# Designing a minibinder against RsfS

The target is ribosomal silencing factor RsfS from Burkholderiales.

Target sequence: MSRKPNTLDLAKLEAIIIDALDDMKAQDITVLNTESLTDEFDRVIIASATSNRQTRGAANNVHEKVKENGGDVLSTEGEDTGEWVLVDCGDIVVHIMQAQIRAYYNLEELWDPSR

Starting binder: MSEEIFKKLLKLIKEGKNKASNKGIAQVLAVFLYSYLKKHGKYDVSEEEIDLLKKLAEERAEKKERKRR

This is the structural model for those sequences.
């Protein structure tokens, strides 16, 4: 077994990400369980920001806090525009979006099996 | 999954696959859409669109493997 002791479990990784988003004042933080939809990750976290700067800042703080706590970040995407930034933390994928972009794509319905 | 949302995201993936700033987003979305199609077999999706989703999902899986080294 090659799993390392300092690999974050899912609940701890989720809490770190939520705290990092909250620190940067991201709004409407929603956690969706995707285990029934795919084997490639277990959670999606979606948060709203009001500006390109806040989107980038929140994404950077998520990246930094996950790394500081022993997690891995596979990639960060969309930073050049700041309208939609994705932080891929492996088992959890984080979407930080300006509210109008979030409303247009309605990603929650994609990952919400109850709707 | 709503068919309207599925088709909207598929369009985003098709438009974003050639733009560096959107490719990672397209890859993650492709994981979901491809996984959904494999499990449910719903919606009229062309063979070319299925191949695109598969390719993008595989690119994300390869990225995950490289980071674990």

All structures and binding effects here are computed predictions, not laboratory measurements.

## The binder's first two helices and their connecting loop

The first mutant is L12N+V31Y. Binder L12 rests against target W84 and Y105, and binder V31 against target T38, E40 and F41. Predicted affinity worsens, so the starting design stays. N12 only grazes the target, Y31 hydrogen-bonds to target E40, and the binder shifts position. Lost hydrophobic contact at 12 or extra bulk at 31 could be responsible.

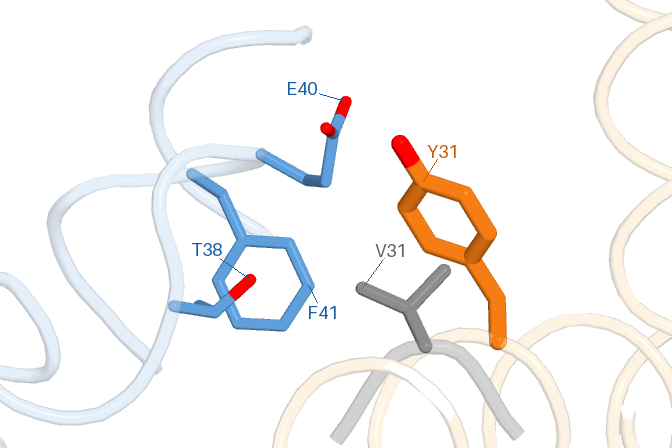
V31Y beside target T38, E40 and F41, with the old side chain gray, the new one orange and target residues blue. Throughout, dashed lines are the polar contacts of just the one model drawn; a bond that most other predictions lack is treated as absent in the text.

In S21D+S35A, loop residue S21 starts out brushing target G78 and D80, while S35 on helix 2 touches target T38. Following these changes, the binder is expected to hold about as tightly as before, and neither is kept. D21 makes a backbone hydrogen bond with target G78 but sits near the target's negative D80, so the effects may offset. A35 contacts target L37.

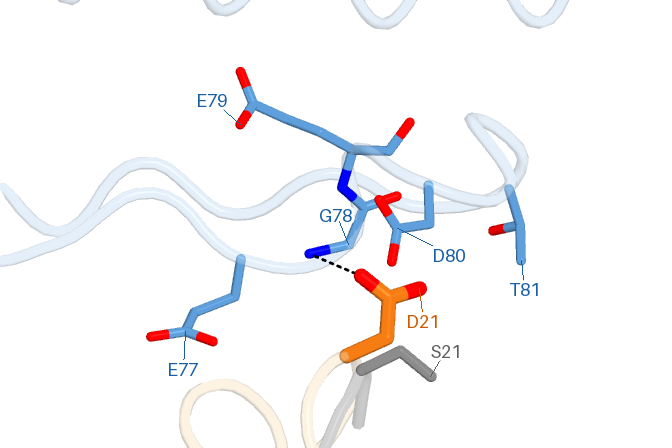
S21D beside target residues E77 to T81.

Next is I5L+L33E. Binder I5 lies against target N106 and E109, and L33 scarcely reaches target L110. This mutant's modelled binding parallels that of the starting design, which stays. L5 meets target E109 and L110, while E33 has no lasting contact. Position 33 is probably peripheral enough to tolerate a charge.

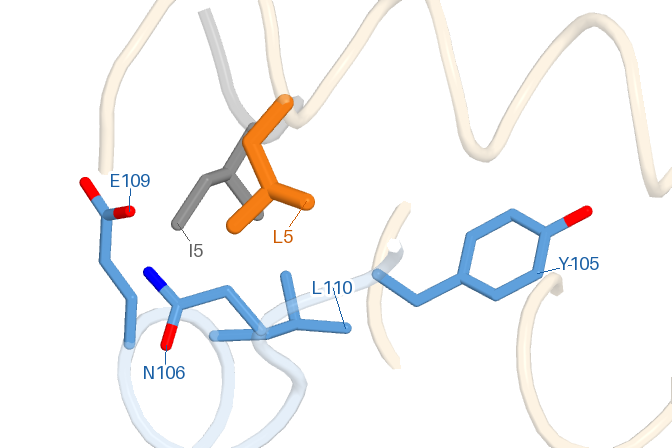
I5L with target Y105, N106, E109 and L110.

E3D+K19D+S21D+F32L changes two residues with no steady contact, the lightly engaged S21, and F32, which spans target T34, L37, T38, F41, V44, L110 and W111. Given these changes, the model expects improved binding, and this becomes the best design so far. L32 keeps target F41, L110 and W111, D21 bonds to the backbone of target G78 and D80, and binder G24 and I25 engage target E77. Since S21D brought no gain alongside S35A, the smaller leucine may be helping helix 2 settle, though no change is isolated.

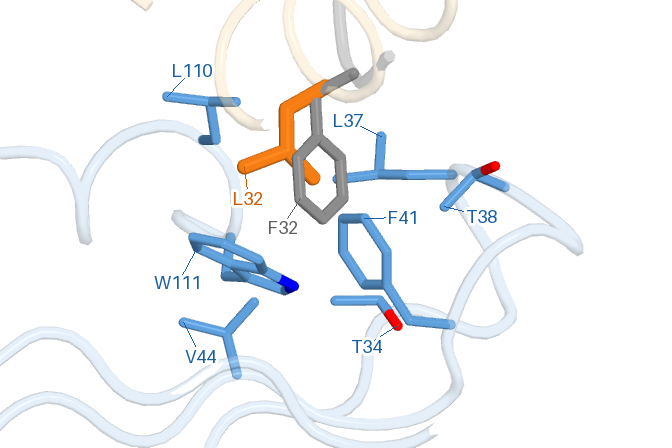
F32L among target T34, L37, T38, F41, V44, L110 and W111.

A20P+N22K alters two binder loop residues that both skim target E77. The predicted consequence is stronger binding, and both carry forward. The new residues still hardly touch the target, but neighboring D21 gains a hydrogen bond to the backbone of target E79. Proline may stiffen the loop, and lysine may complement this acidic stretch of the target.

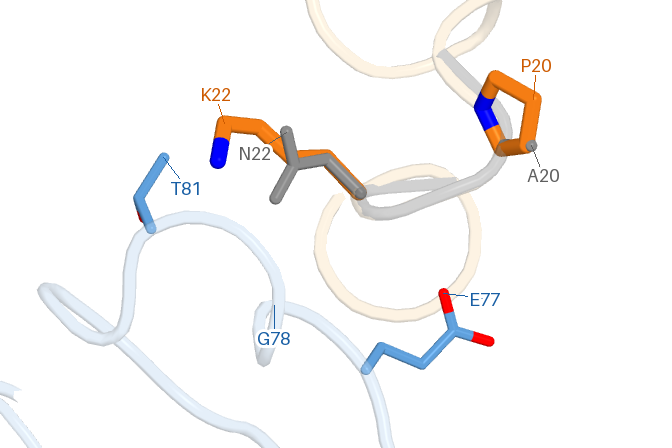
A20P and N22K near target E77, G78 and T81.

## Helix 2 and the target's hydrophobic face

In I25F+K63N, binder I25 starts against target E77, W84 and L86, while K63 on helix 3 grazes target L74, S75 and E77. Put simply, the pair is predicted to make the binder stick far less tightly, and it is dropped. F25 reaches the same partners, N63 has no steady contact, and D21 loses its backbone-to-backbone bond with target G78. The ring may be wedging the nearby loop away.

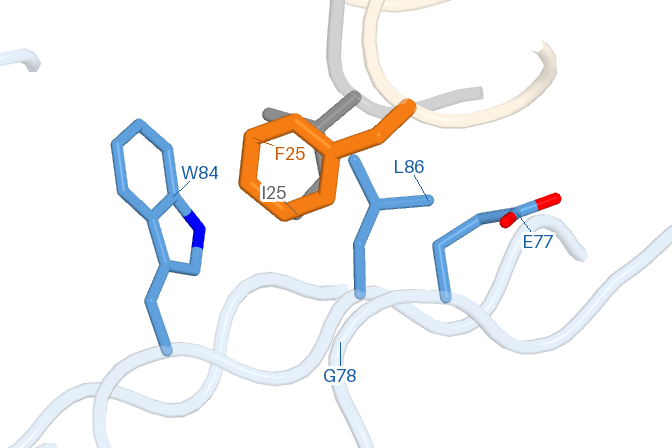
I25F with target E77, G78, W84 and L86.

M1T+L29F+S35W replaces M1, which touches target L110; L29, which touches target W84 and L107; and S35, which bonds to the backbone of target L37. Computed affinity falls sharply, so none is kept. F29 adds target H95 and W111, but W35 loses the hydrogen bond, T1 barely engages, and D21 loosens its hold on target G78. The larger rings plausibly disturb how helix 2 sits.

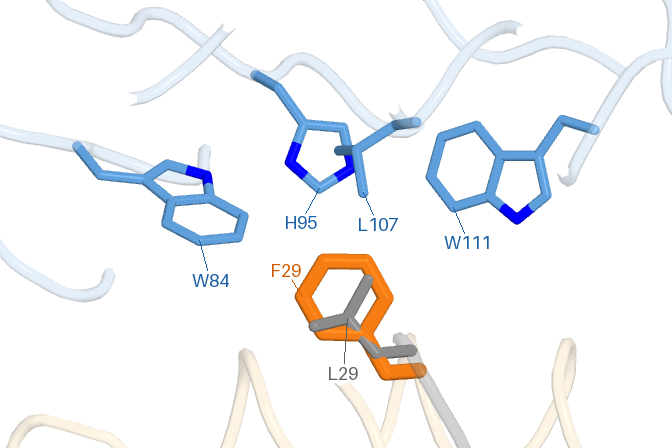
L29F among target W84, H95, L107 and W111.

Now take D21E+L29M+L32R+R68E. D21 bonds to the target's G78–D80 backbone, L29 and L32 cover its hydrophobic face, and R68 brushes target P5. After these changes the binder is expected to bind less tightly, and they are discarded. E21 keeps the hydrogen bonds and M29 moves to target L110 and W111. R32 bonds to the backbone of target L110 but puts a charge among nonpolar residues, while E68 approaches the target's negative D91. Either charge could be costly.

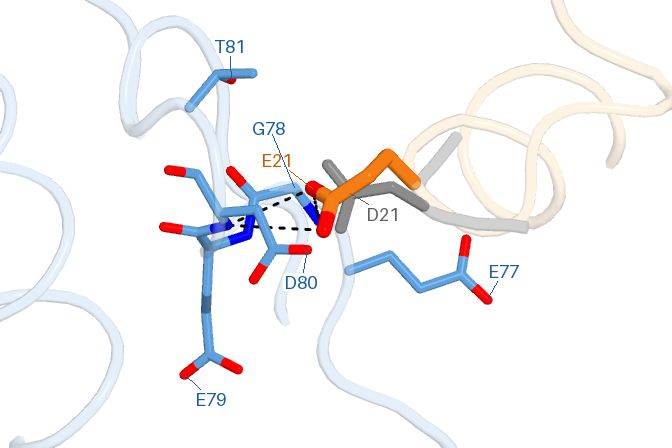
D21E beside target residues E77 to T81.

## Helix 1 and the target's Y105–E109 stretch

In I5N+L12A+S46T, binder I5 currently touches target Y105 and N106, L12 touches target W84 and Y105, and S46 has no steady contact. This mutant's predicted binding outperforms the best design so far, which it replaces. N5 hydrogen-bonds to target E109 and to the backbone of target Y105 and N106. A12 retains target Y105, and T46 stays unengaged. An amide appears to suit this polar edge, although the three changes cannot be separated.

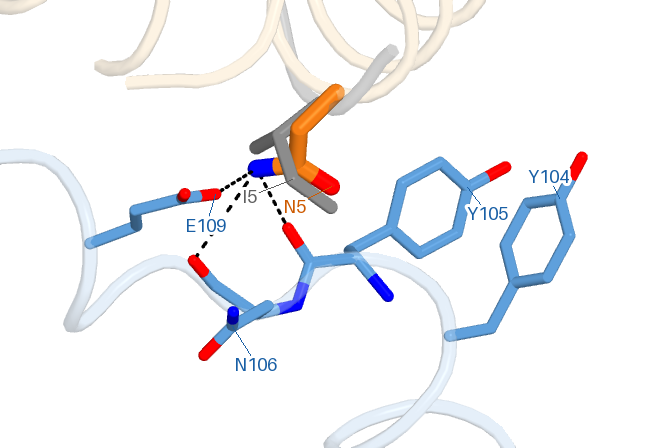
I5N with target Y104, Y105, N106 and E109.

## The central patch and the target's acidic loop

V28I+L29I changes V28, seated on target F41, L86 and V93, and L29, seated on target W84. Here the model expects essentially unaltered binding, so the pair is not adopted. I28 keeps the same partners and I29 adds target L107. Both sites seem to accept modest aliphatic swaps.

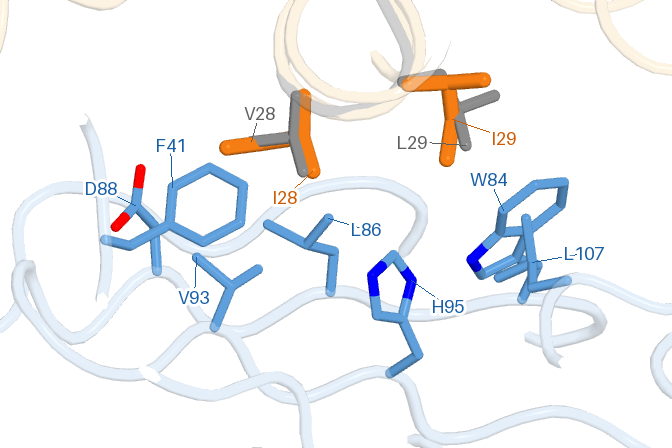
V28I and L29I with target F41, W84, L86, V93 and L107.

With D21E+K23N, the outgoing D21 grips the target's G78–D80 backbone, and K23 just reaches target E77. The computed consequence is weaker binding, and both are left behind. E21 lacks the bond to target E79, N23 remains marginal, and binder I25 loses target E77. Glutamate may be too long for an ideal fit, and removing a lysine beside acidic target residues could also hurt.

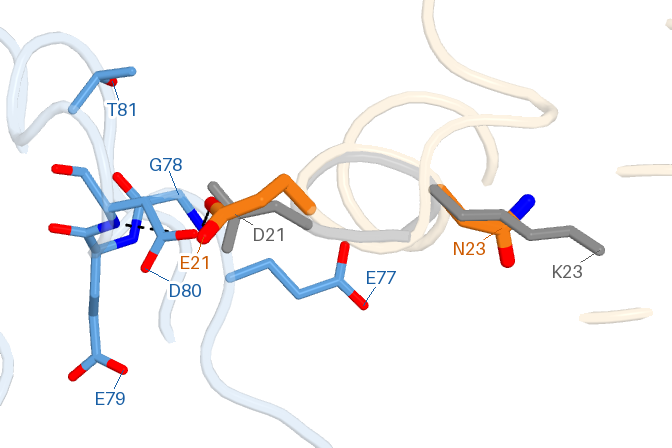
D21E and K23N beside target residues E77 to T81.

I25V+L32Y replaces I25, against target E77, W84 and L86, and L32, against target F41, L110 and W111. In short, the binder is predicted to stick less tightly, and the best design so far stands. V25 loses target E77. Y32 adds target V44 and a hydrogen bond to target H95, yet binder V28 and S35 each give up an interaction. As with phenylalanine, a ring at 32 may reach further at its neighbors' expense.

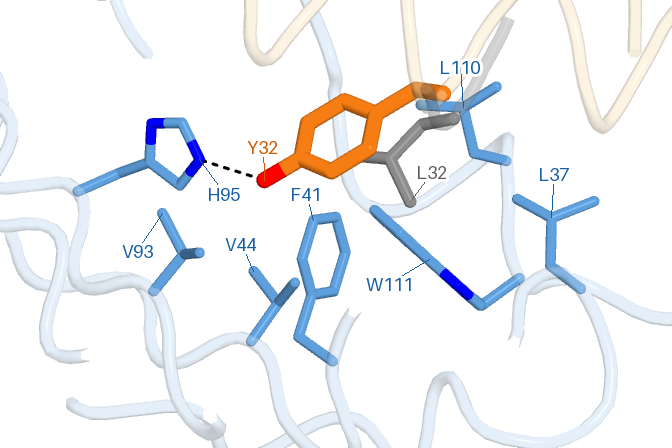
L32Y among target F41, V44, H95, L110 and W111.

## Helix 3 and the edges of the interface

In K22S+R60L, binder K22 skims target E77 and T81, while R60 forms a salt bridge with target D88 and bonds to the backbone of target G90. Predicted affinity is roughly maintained, and neither change is kept. S22 and L60 make only glancing contact, but binder K64 takes up a salt bridge with target D88, which may compensate.

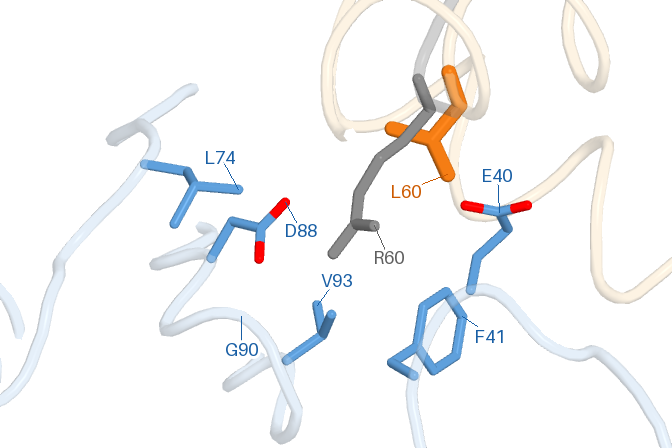
R60L with target E40, F41, D88 and G90.

N5I+D21S+K22N+V31A restores three starting residues and trims V31, which rests on target T38, E40 and F41. N5 and D21 both bond to target backbone, while K22 touches only lightly. With these changes the binder is expected to bind far less tightly, so they are dropped. I5 merely touches target E109, S21 keeps the main-chain bond to target G78 but not the other hydrogen bonds, and N22 and A31 contribute little contact. Weakening several anchors together probably explains the large loss.

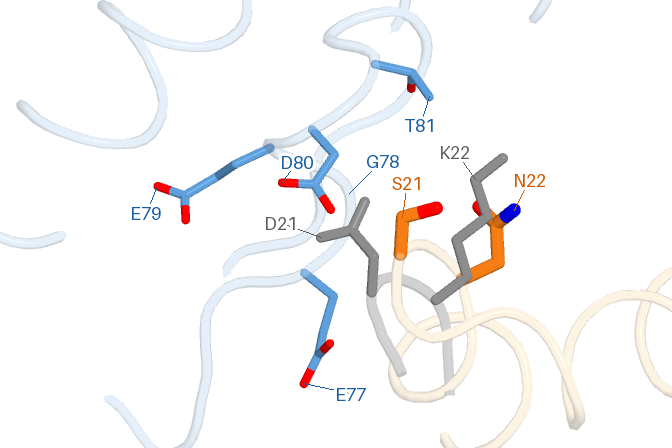
D21S and K22N beside target residues E77 to T81.

G16F+K67A changes G16 on helix 1, which has no steady contact, and K67 on helix 3, which lies against target D72 and L74. In the prediction this mutant outperforms the best design so far, and both changes carry forward. F16 meets target W84, while A67 only brushes target L74 and binder K63 engages target S75 and E77. The new ring may restore cover that target W84 lost when binder L12 became alanine, though helix 3 could also contribute.

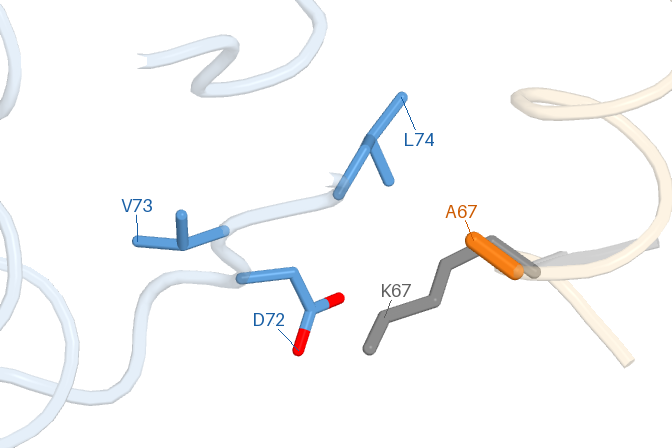
K67A near target D72, V73 and L74.

## The binder's N-terminus and polar contacts

In M1T+N5F+L33M, M1 touches target E109 and L110, N5 bonds to target Y105, N106 and E109, and L33 grazes target L110. Given this set, the model expects about the same binding, and it is not adopted. F5 lies across target N106, L107, E109 and L110, T1 bonds to the backbone of target E109, and M33 is unengaged. These contacts may make up for the asparagine's hydrogen bonds.

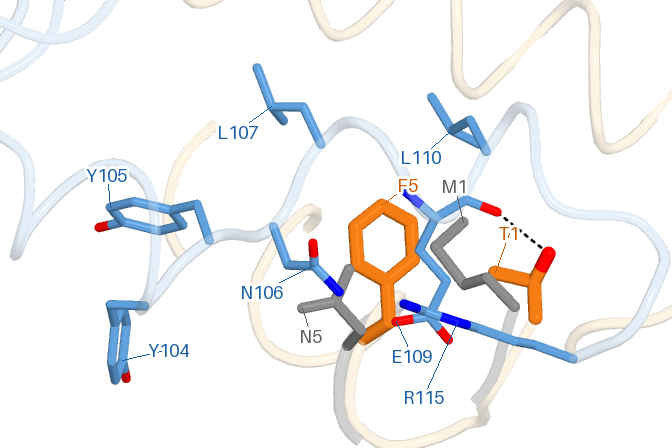
N5F and M1T with target N106, L107, E109 and L110.

M1L+L9F+D21Q+K22A replaces M1, on target E109 and L110; L9, on target Y105 and L107; and D21 and K22, which face the target's acidic loop. The predicted consequence is much weaker binding, and nothing is kept. L1 retains target L110, and F9 trades target Y105 for L110. Q21 bonds to target D80 but loses the backbone bonds to target E79 and D80, and binder N5 loses its own bonds to target backbone. Disturbing both polar anchors is a likely cause.

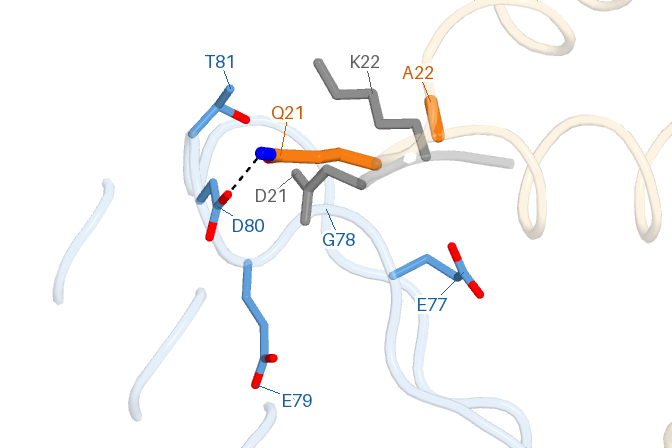
D21Q and K22A beside target residues E77 to T81.

N5F+Y36L+R60S changes the hydrogen-bonding N5, along with Y36, which rests on target L110, and R60, which engages target E40, D88 and G90. Put simply, the modelled binder sticks far less tightly, and the mutant is discarded. F5 makes the same contacts as in its earlier appearance, L36 barely reaches the target, and S60 bonds only to target E40. Since N5F and losing R60 were each tolerated in other mutants, Y36L or the combined losses may be responsible.

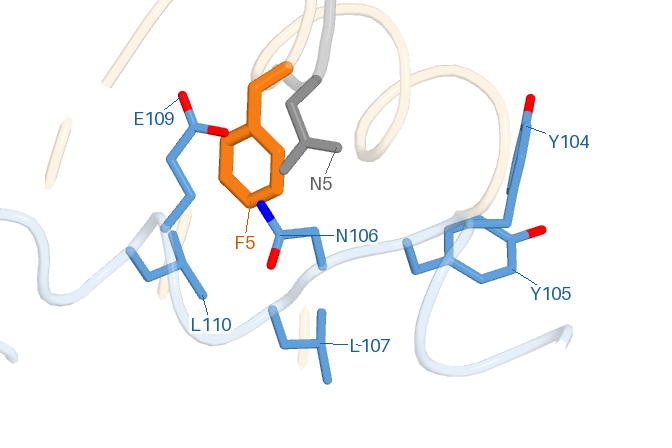
N5F with target Y105, N106, L107, E109 and L110.

## What RsfS wants from a binder

The best design overall is the one completed by G16F+K67A, and it is predicted to bind far better than the start. It carries E3D+I5N+L12A+G16F+K19D+A20P+S21D+N22K+F32L+S46T+K67A.

Final binder: MSDENFKKLLKAIKEFKNDPDKKGIAQVLAVLLYSYLKKHGKYDVTEEEIDLLKKLAEERAEKKERARR

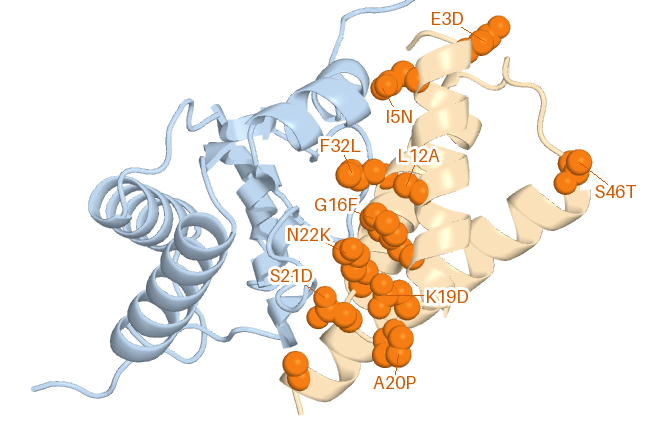
The final complex, with the target pale blue, the binder pale orange and side chains that differ from the start as orange spheres.

The predictions favor medium aliphatic side chains at binder positions 25, 28, 29, 31 and 32, covering target F41, W84, L86, V93, L110 and W111. Around that core, they favor binder L9 against target Y105 and L107, a small residue at 12 with phenylalanine at 16 near target W84, and binder Y36 against target L110.

At the polar edges, they favor aspartate at binder position 21, flanked by proline and lysine, to hydrogen-bond to the target's G78–D80 backbone. Asparagine at binder position 5 suits the target's Y105–E109 stretch, though phenylalanine can be tolerated. Basic residues at binder positions 60, 63 and 64 complement target D88, E77 and D91, with some apparent redundancy.

The predictions disfavor mutants with aromatic rings at binder positions 25, 29, 31 or 32, arginine at 32, or longer side chains at 21. Because every change came with others, these preferences are inferences. The recurring pattern is that a side chain can gain contacts while the design loses them elsewhere, so judge each change across the whole interface.